# Substitutions in a nanobody against a nucleotidyltransferase domain

The nanobody covers a mixed surface on its target, a polymerase beta nucleotidyltransferase domain-containing protein. Helices supply much of the site, a strand and loops complete it, and exposed hydrophobic side chains lie among charged ones.

Target sequence: MALCIEDNHLEAVQRILNLHFEGMEVWAHGSRVTGVDLTPETELELVAISERPLSFEVMTAVEKAFVDSGLPFRVDIMDWAKLPESLQKQIKKEHVVVQAAAEQ

Starting nanobody: QVQLVESGGGLVQPGGSLRLSCAASGFTFSYYAMTWVRQAPGKGPEWIATIDVDGDTYYADSTKGRFTISRDNAKNTLYLQMTSLKPEDTALYYCARGFIGSAELIELSYRGPGTQVTVSS

This is the structural model for those sequences.
């Protein structure tokens, strides 16, 4: 399954994720994974695969980093640890890994 | 399609209270953090409060202790309870989907047309 995103945009996304979610696995899900109804402005939906809830400060810092990047689409980031089990199961079925977990 | 419609604004005296509502449709409301933002005449947008999917809440310093964000997932509705209102709270109030920690992200966000709150004696 491939992520529907321009290569240069994916590189920018991955640099920001590496800075703000260093060592944490991050998945893409939603329209850019399913390929349905895409436009250049279609949001990129991400989920940080957290074991414990992420702080508000971390979430707002990464949000600001994506705004400052100048990407032509919104990046929506979910905190896995806060998601209901039904949504977790849905995302597990259809996702693309955009940052792999690192050993720390 | 995502739709957000704010209501409950109006004219209120200083020290008064108002409850704003935001009706959501076209998406699974319970899956998303929700945010209130306001914009006063001649000023940029100001983040007010965010409520996450688990009910955790976050507030701007300017409104902390006076405003309460809440949600009713069964009714697909976001709320802002405002108390101890001041003239500087006069603004157009918007709800938006997601974590909206900066004014710049508002332009890319799903948001409603807003509801006017005017605090004047």

Numbering is sequential along each chain and follows no antibody scheme. Residues marked "target" belong to the target, and all others to the nanobody.

At the start, framework W47, CDR2 residues T50 and Y58, and CDR3 residue F99 gather around target F56. D52 and D54 form salt bridges with target K82, as R97 does with target E43. Each trial alters the incumbent, the best design so far, and is compared with it. All structures and binding effects described here come from computation rather than experiment.

## Trial 1: D54Q, Y58W, R97W

Combining D54Q and Y58W in CDR2 with R97W in CDR3 is predicted to impair binding severely. The variant cannot be placed reliably, so its contacts are unknown. Removing the charges that pair D54 with target K82 and R97 with target E43 is a plausible cause, though no substitution is isolated.

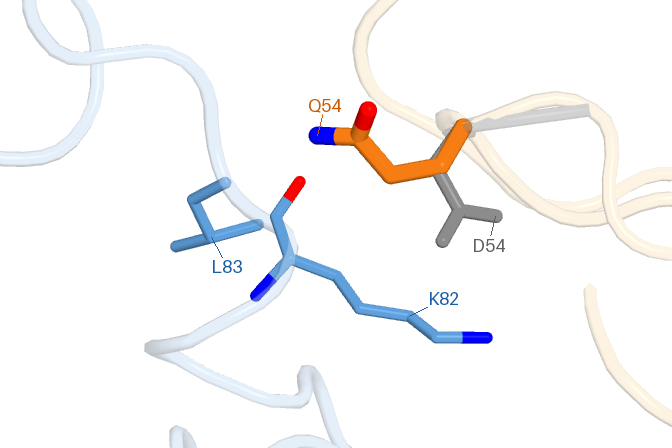
D54Q overlaid on the incumbent's pose near target K82 and L83, with the old side chain gray, the new one orange and target residues blue. These views use one predicted model apiece and draw its polar contacts as dashes; the text goes by what most predictions agree on, which may be fewer bonds.

## Trial 2: Y58R

On its own, Y58R in CDR2 is predicted to be neutral. Arginine rests against target F56 as tyrosine does and adds a salt bridge to target E57, while D56 replaces W47 against target F56. The new charge pair may only just repay the cost of shedding water. The starting design remains the incumbent.

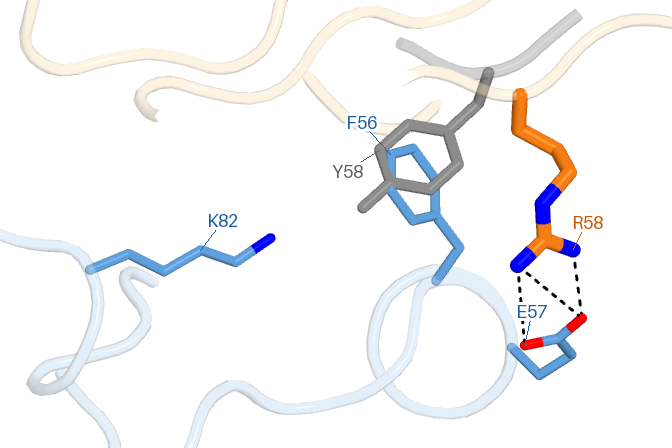
Y58R beside target F56, E57 and K82.

## Trial 3: Y32F, I100G, S109D

Y32F in CDR1, with I100G and S109D in CDR3, is expected to reduce affinity sharply. In the incumbent, Y32 contacts target M78, I100 makes a backbone hydrogen bond with target E63, and S109 grazes target R74. No dependable pose emerges for the variant, so the idea that glycine loosens CDR3 remains a guess.

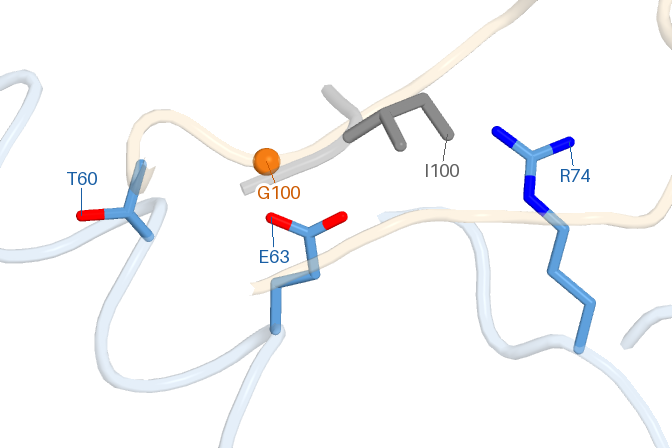
I100G overlaid on the incumbent's pose, with target T60, E63 and R74.

## Trial 4: Y58R, E104S, L108R

Y58R returns alongside E104S and L108R in CDR3, and the set is predicted to improve binding. Whereas L108 only brushes target F73 and R74, R108 lies against target V67 and makes a backbone hydrogen bond with target R74. S104 gives up a marginal contact with target V67, and R58 again pairs with target E57. Elsewhere, L105 reaches target K64 and Y31 leaves target P84.

Since Y58R alone appears neutral, the CDR3 changes probably matter, though their shares cannot be separated. All three substitutions enter the incumbent.

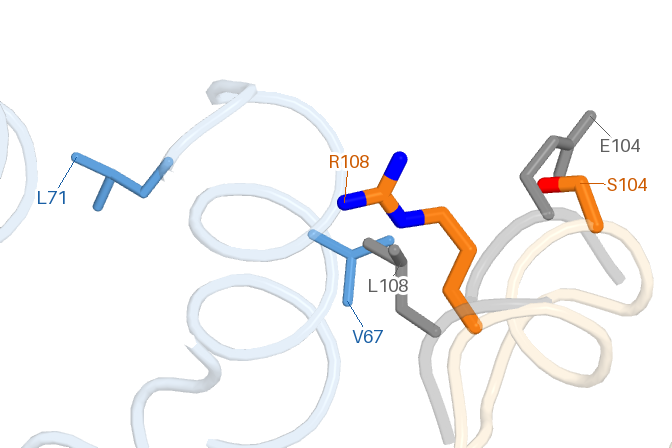
L108R and E104S near target V67 and L71, with the earlier nanobody overlaid on the new pose.

## Trial 5: D54L, R58G, L105F

Together, D54L and R58G in CDR2 and L105F in CDR3 are predicted to destabilize the complex greatly. L54 still touches target K82 but cannot form a salt bridge, and G58 loses target E57 and most contact with target F56. F105 keeps target V67 while trading target K64 for R74. The pose shifts, and F99 loses its backbone hydrogen bond with target E63, suggesting damage beyond the substituted sites.

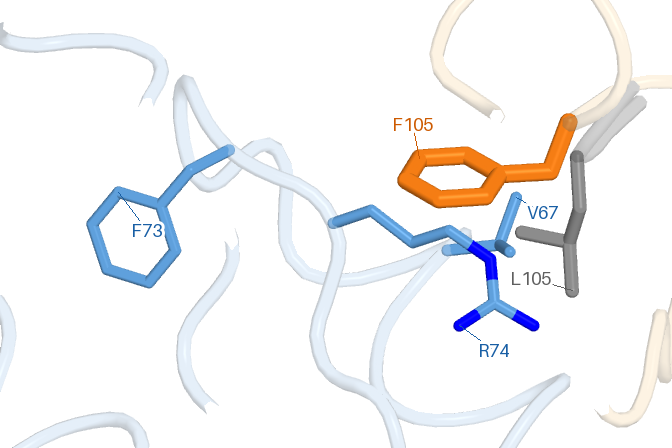
L105F near target V67, F73 and R74, with the earlier nanobody overlaid on the new pose.

## Trial 6: D52G

The single CDR2 substitution D52G is predicted to be strongly deleterious. Aspartate sits against target F56 and K82 and forms a salt bridge with the lysine, whereas glycine retains only a faint contact with target F56. D52 appears to supply both fit and charge where these target side chains meet.

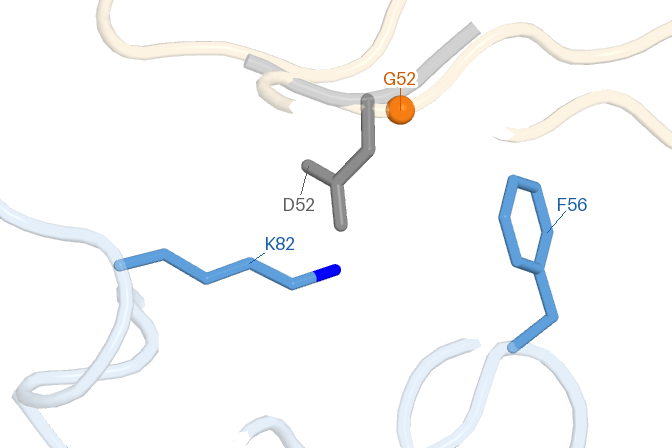
D52G with target F56 and K82.

## Trial 7: G101A

G101A in CDR3 is expected to leave affinity about the same. The added methyl group turns a glancing contact with target T60 into closer packing, but with no evident return. The incumbent keeps glycine.

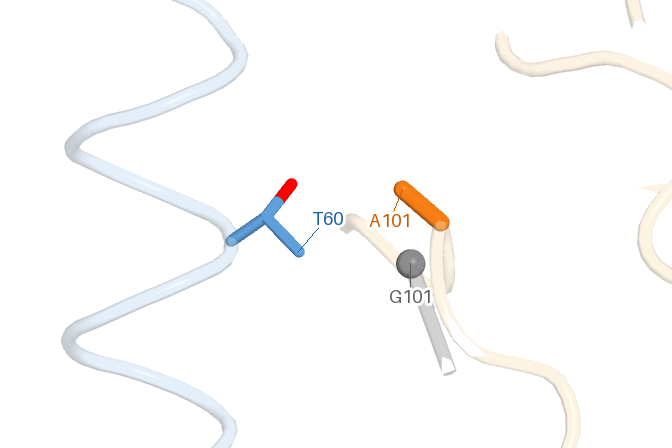
G101A beside target T60.

## Trial 8: D56I

For D56I in CDR2, the predicted effect is neutral. Aspartate leans on target F56, while isoleucine, despite being hydrophobic, finds no lasting contact. That packing seems dispensable, and the substitution is not adopted.

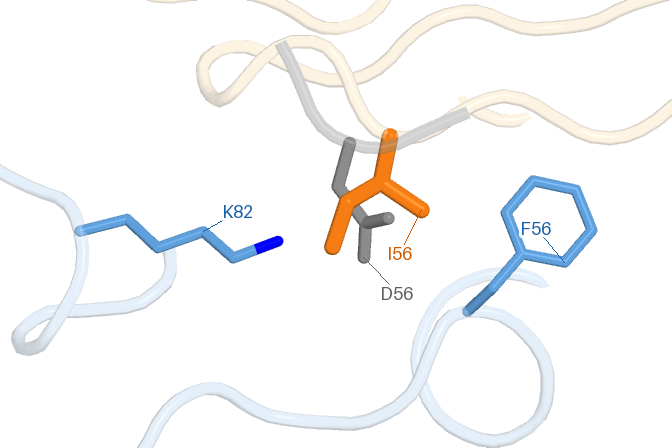
D56I near target F56 and K82.

## Trial 9: Y32H

Y32H in CDR1 is predicted to boost binding. In the incumbent, tyrosine rests against target D76, on the strand, and histidine instead forms a hydrogen bond with it. The smaller ring plausibly places a nitrogen donor where the carboxylate can use it. H32 is carried forward.

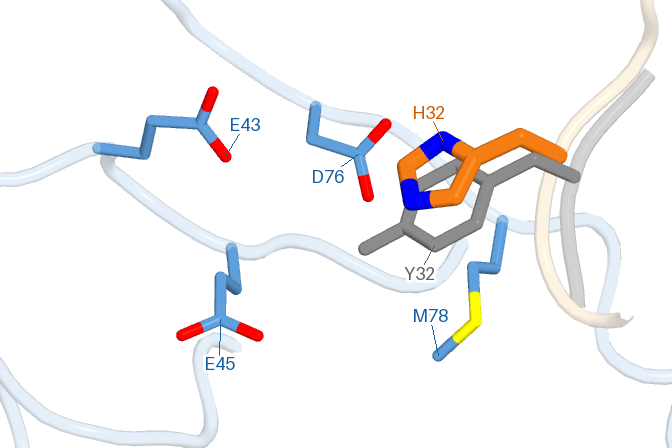
Y32H with target E43, E45, D76 and M78.

## Trial 10: R58F

R58F in CDR2 is predicted to make little difference to binding. By now R58 contacts target F56 without its earlier salt bridge, and phenylalanine preserves that packing, while W47 replaces D56 against the same target ring. Tyrosine, arginine and phenylalanine all seem to offer adequate surface here. R58 stays.

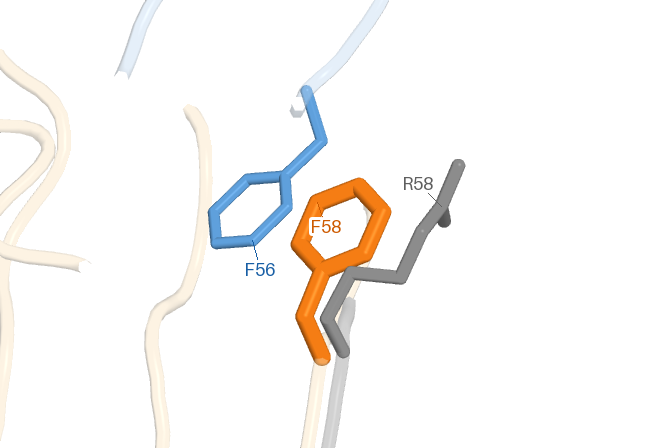
R58F beside target F56.

## Trial 11: R108K

The conservative CDR3 substitution R108K is predicted to be neutral. Lysine retains the packing against target V67 and the backbone hydrogen bond with target R74, but lacks the salt bridge that arginine now makes with target D68. That bridge therefore appears to add little. The incumbent is unchanged.

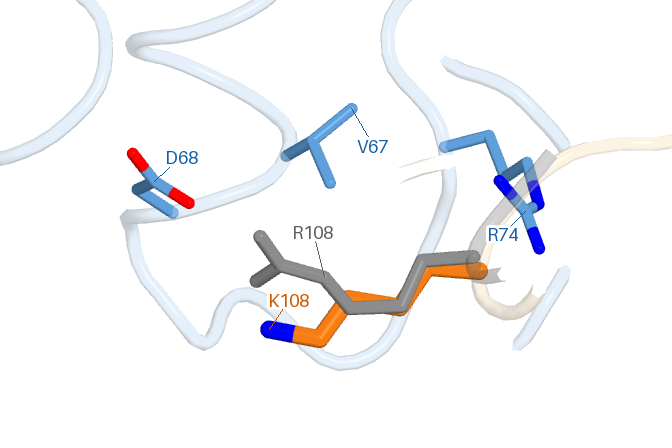
R108K with target V67, D68 and R74.

## Trial 12: T57A

T57A in CDR2 is expected to enhance affinity. Threonine and alanine both merely skim target F56, so the contacts do not explain the gain. A57 joins the incumbent.

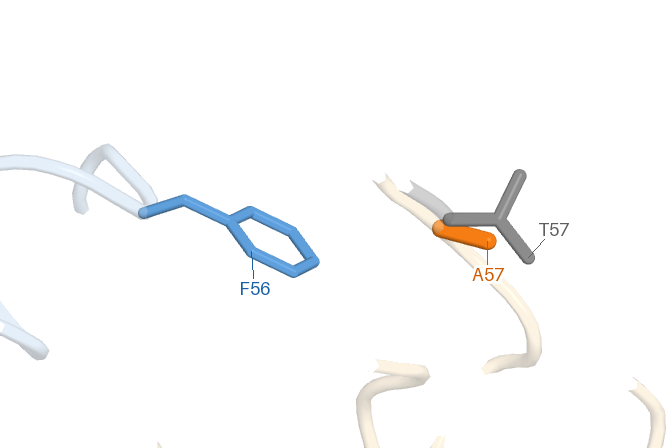
T57A near target F56.

## Trial 13: G101A

Repeated on the current incumbent, G101A is predicted to diminish binding. Alanine again settles against target T60, and F99 gains packing with target E63, neither of which accounts for a loss. The nanobody has acquired H32 and A57 since trial 7, so the effect may depend on the surrounding sequence. Glycine is retained.

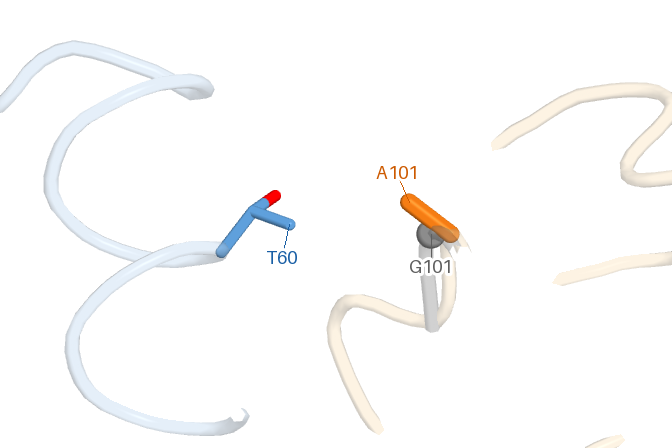
G101A next to target T60.

## Trial 14: G98H, G101H, Y110S

The CDR3 substitutions G98H, G101H and Y110S are predicted to impair binding heavily. H98 exchanges a slight contact with target E63 for packing and a hydrogen bond with target D76, but H101 has no stable partner. S110 forfeits tyrosine's hydrogen bond to target E43 and its contact with target R74, and R108 loses its backbone hydrogen bond. Replacing the glycines may distort the loop, although losing the aromatic ring could also contribute.

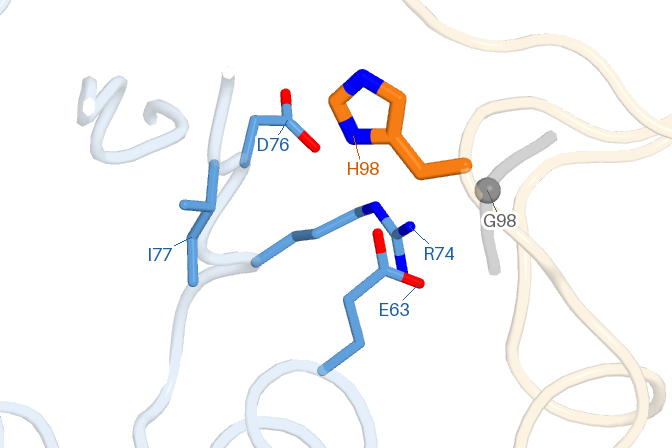
G98H among target E63, R74, D76 and I77.

## Trial 15: R58G, G98N, S109P

With R58G in CDR2 and G98N and S109P in CDR3, a large drop in affinity is expected. In the incumbent, R58 lies against target F56, while G98 and S109 hardly reach the target. The variant yields no trustworthy pose. Each substitution adds or removes a glycine or proline, so altered backbone preferences are one possible explanation.

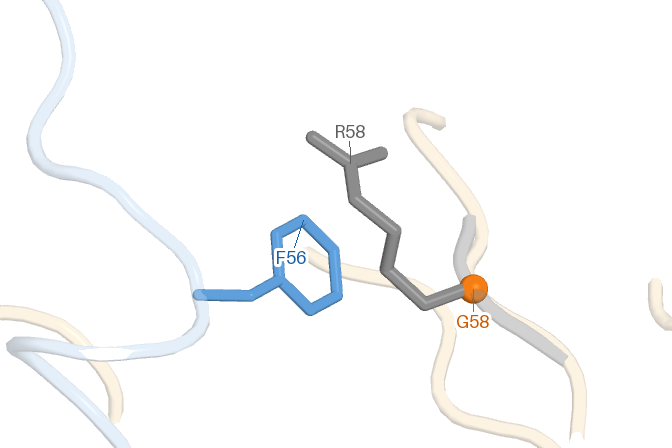
R58G overlaid on the incumbent's pose beside target F56.

## Trial 16: Y110F

Y110F in CDR3 is predicted to leave the complex about as stable as before. Removing the hydroxyl eliminates the hydrogen bond to target E43, while the ring stays against target R74. This suggests that losing the same hydrogen bond is not the main problem in trial 14. Y110 remains.

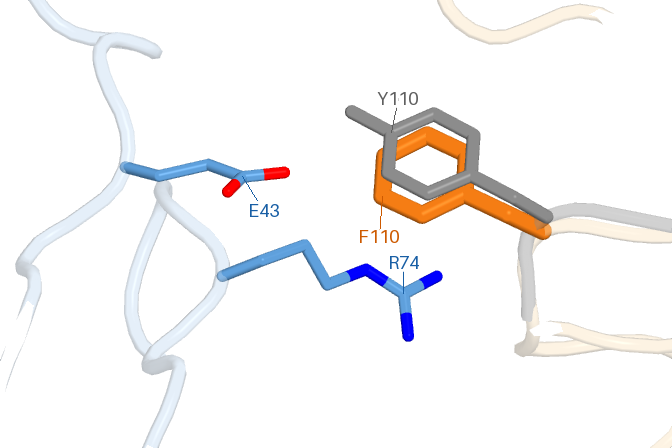
Y110F with target E43 and R74.

## Trial 17: Y31I, H32R, D56M

Y31I and H32R in CDR1, combined with D56M in CDR2, are predicted to be highly deleterious. I31 scarcely reaches target M78 and L87, which tyrosine covers. R32 replaces the hydrogen bond to target D76 with a salt bridge. M56 lacks the bridge that D56 now makes with target K82, and positions 52 and 56 both lose packing against target F56. The losses seem to outweigh the new charge pair, but none can be singled out.

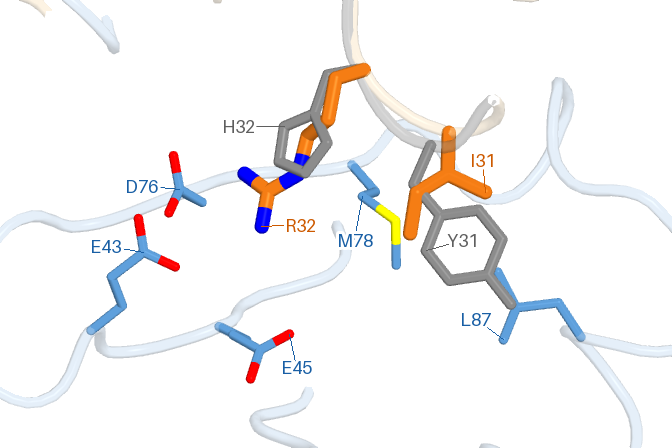
Y31I and H32R with target E43, E45, D76, M78 and L87.

## Trial 18: F99R

F99R in CDR3 is predicted to destabilize the complex severely. Arginine preserves the contacts with target M59 and T60 and the backbone hydrogen bond with target E63, and even adds a salt bridge to that glutamate. However, it leaves target F56, as does D56. Aromatic packing in this hydrophobic patch appears to be worth much more than the added charge pair.

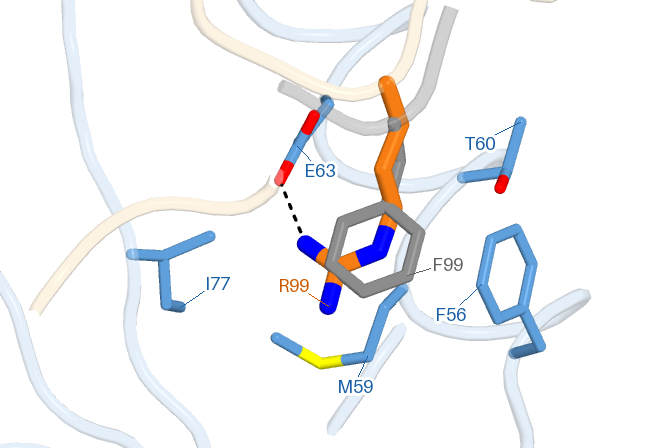
F99R among target F56, M59, T60, E63 and I77.

## The final design and what the target favors

The best design is the incumbent from trial 12, carrying Y32H, T57A, Y58R, E104S and L108R. Together these substitutions are predicted to improve binding greatly over the start, and the interface is modelled with confidence.

Final nanobody: QVQLVESGGGLVQPGGSLRLSCAASGFTFSYHAMTWVRQAPGKGPEWIATIDVDGDARYADSTKGRFTISRDNAKNTLYLQMTSLKPEDTALYYCARGFIGSASLIERSYRGPGTQVTVSS

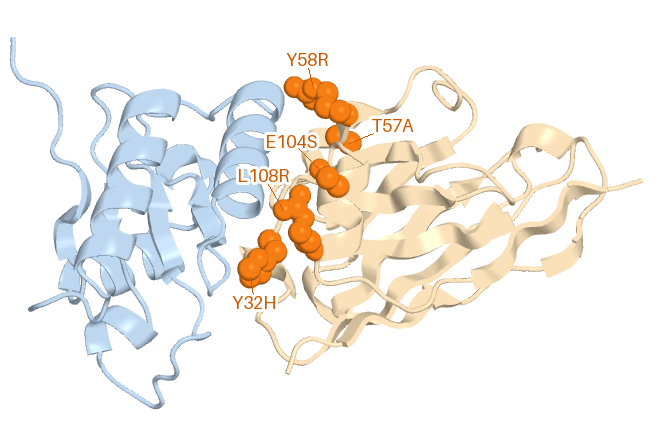
The whole final complex, with the target pale blue, the nanobody pale orange and side chains that differ from the start as orange spheres.

The predictions most clearly favor an aromatic ring at position 99, against target F56 and M59, and an aspartate at 52, paired with target K82. Single substitutions also favor histidine at 32 as a hydrogen-bond partner for target D76 and, for unexplained reasons, alanine at 57. Position 58 accepts tyrosine, phenylalanine or arginine, position 108 either arginine or lysine across target V67, and position 110 either tyrosine or phenylalanine against target R74.

With less certainty, because the evidence comes from combined substitutions, the predictions favor keeping Y31 over target M78 and L87, D54 near target K82, and R97 near target E43. They argue against cutting interface side chains back to glycine, enlarging the CDR3 glycines, or trading hydrophobic packing for an extra salt bridge.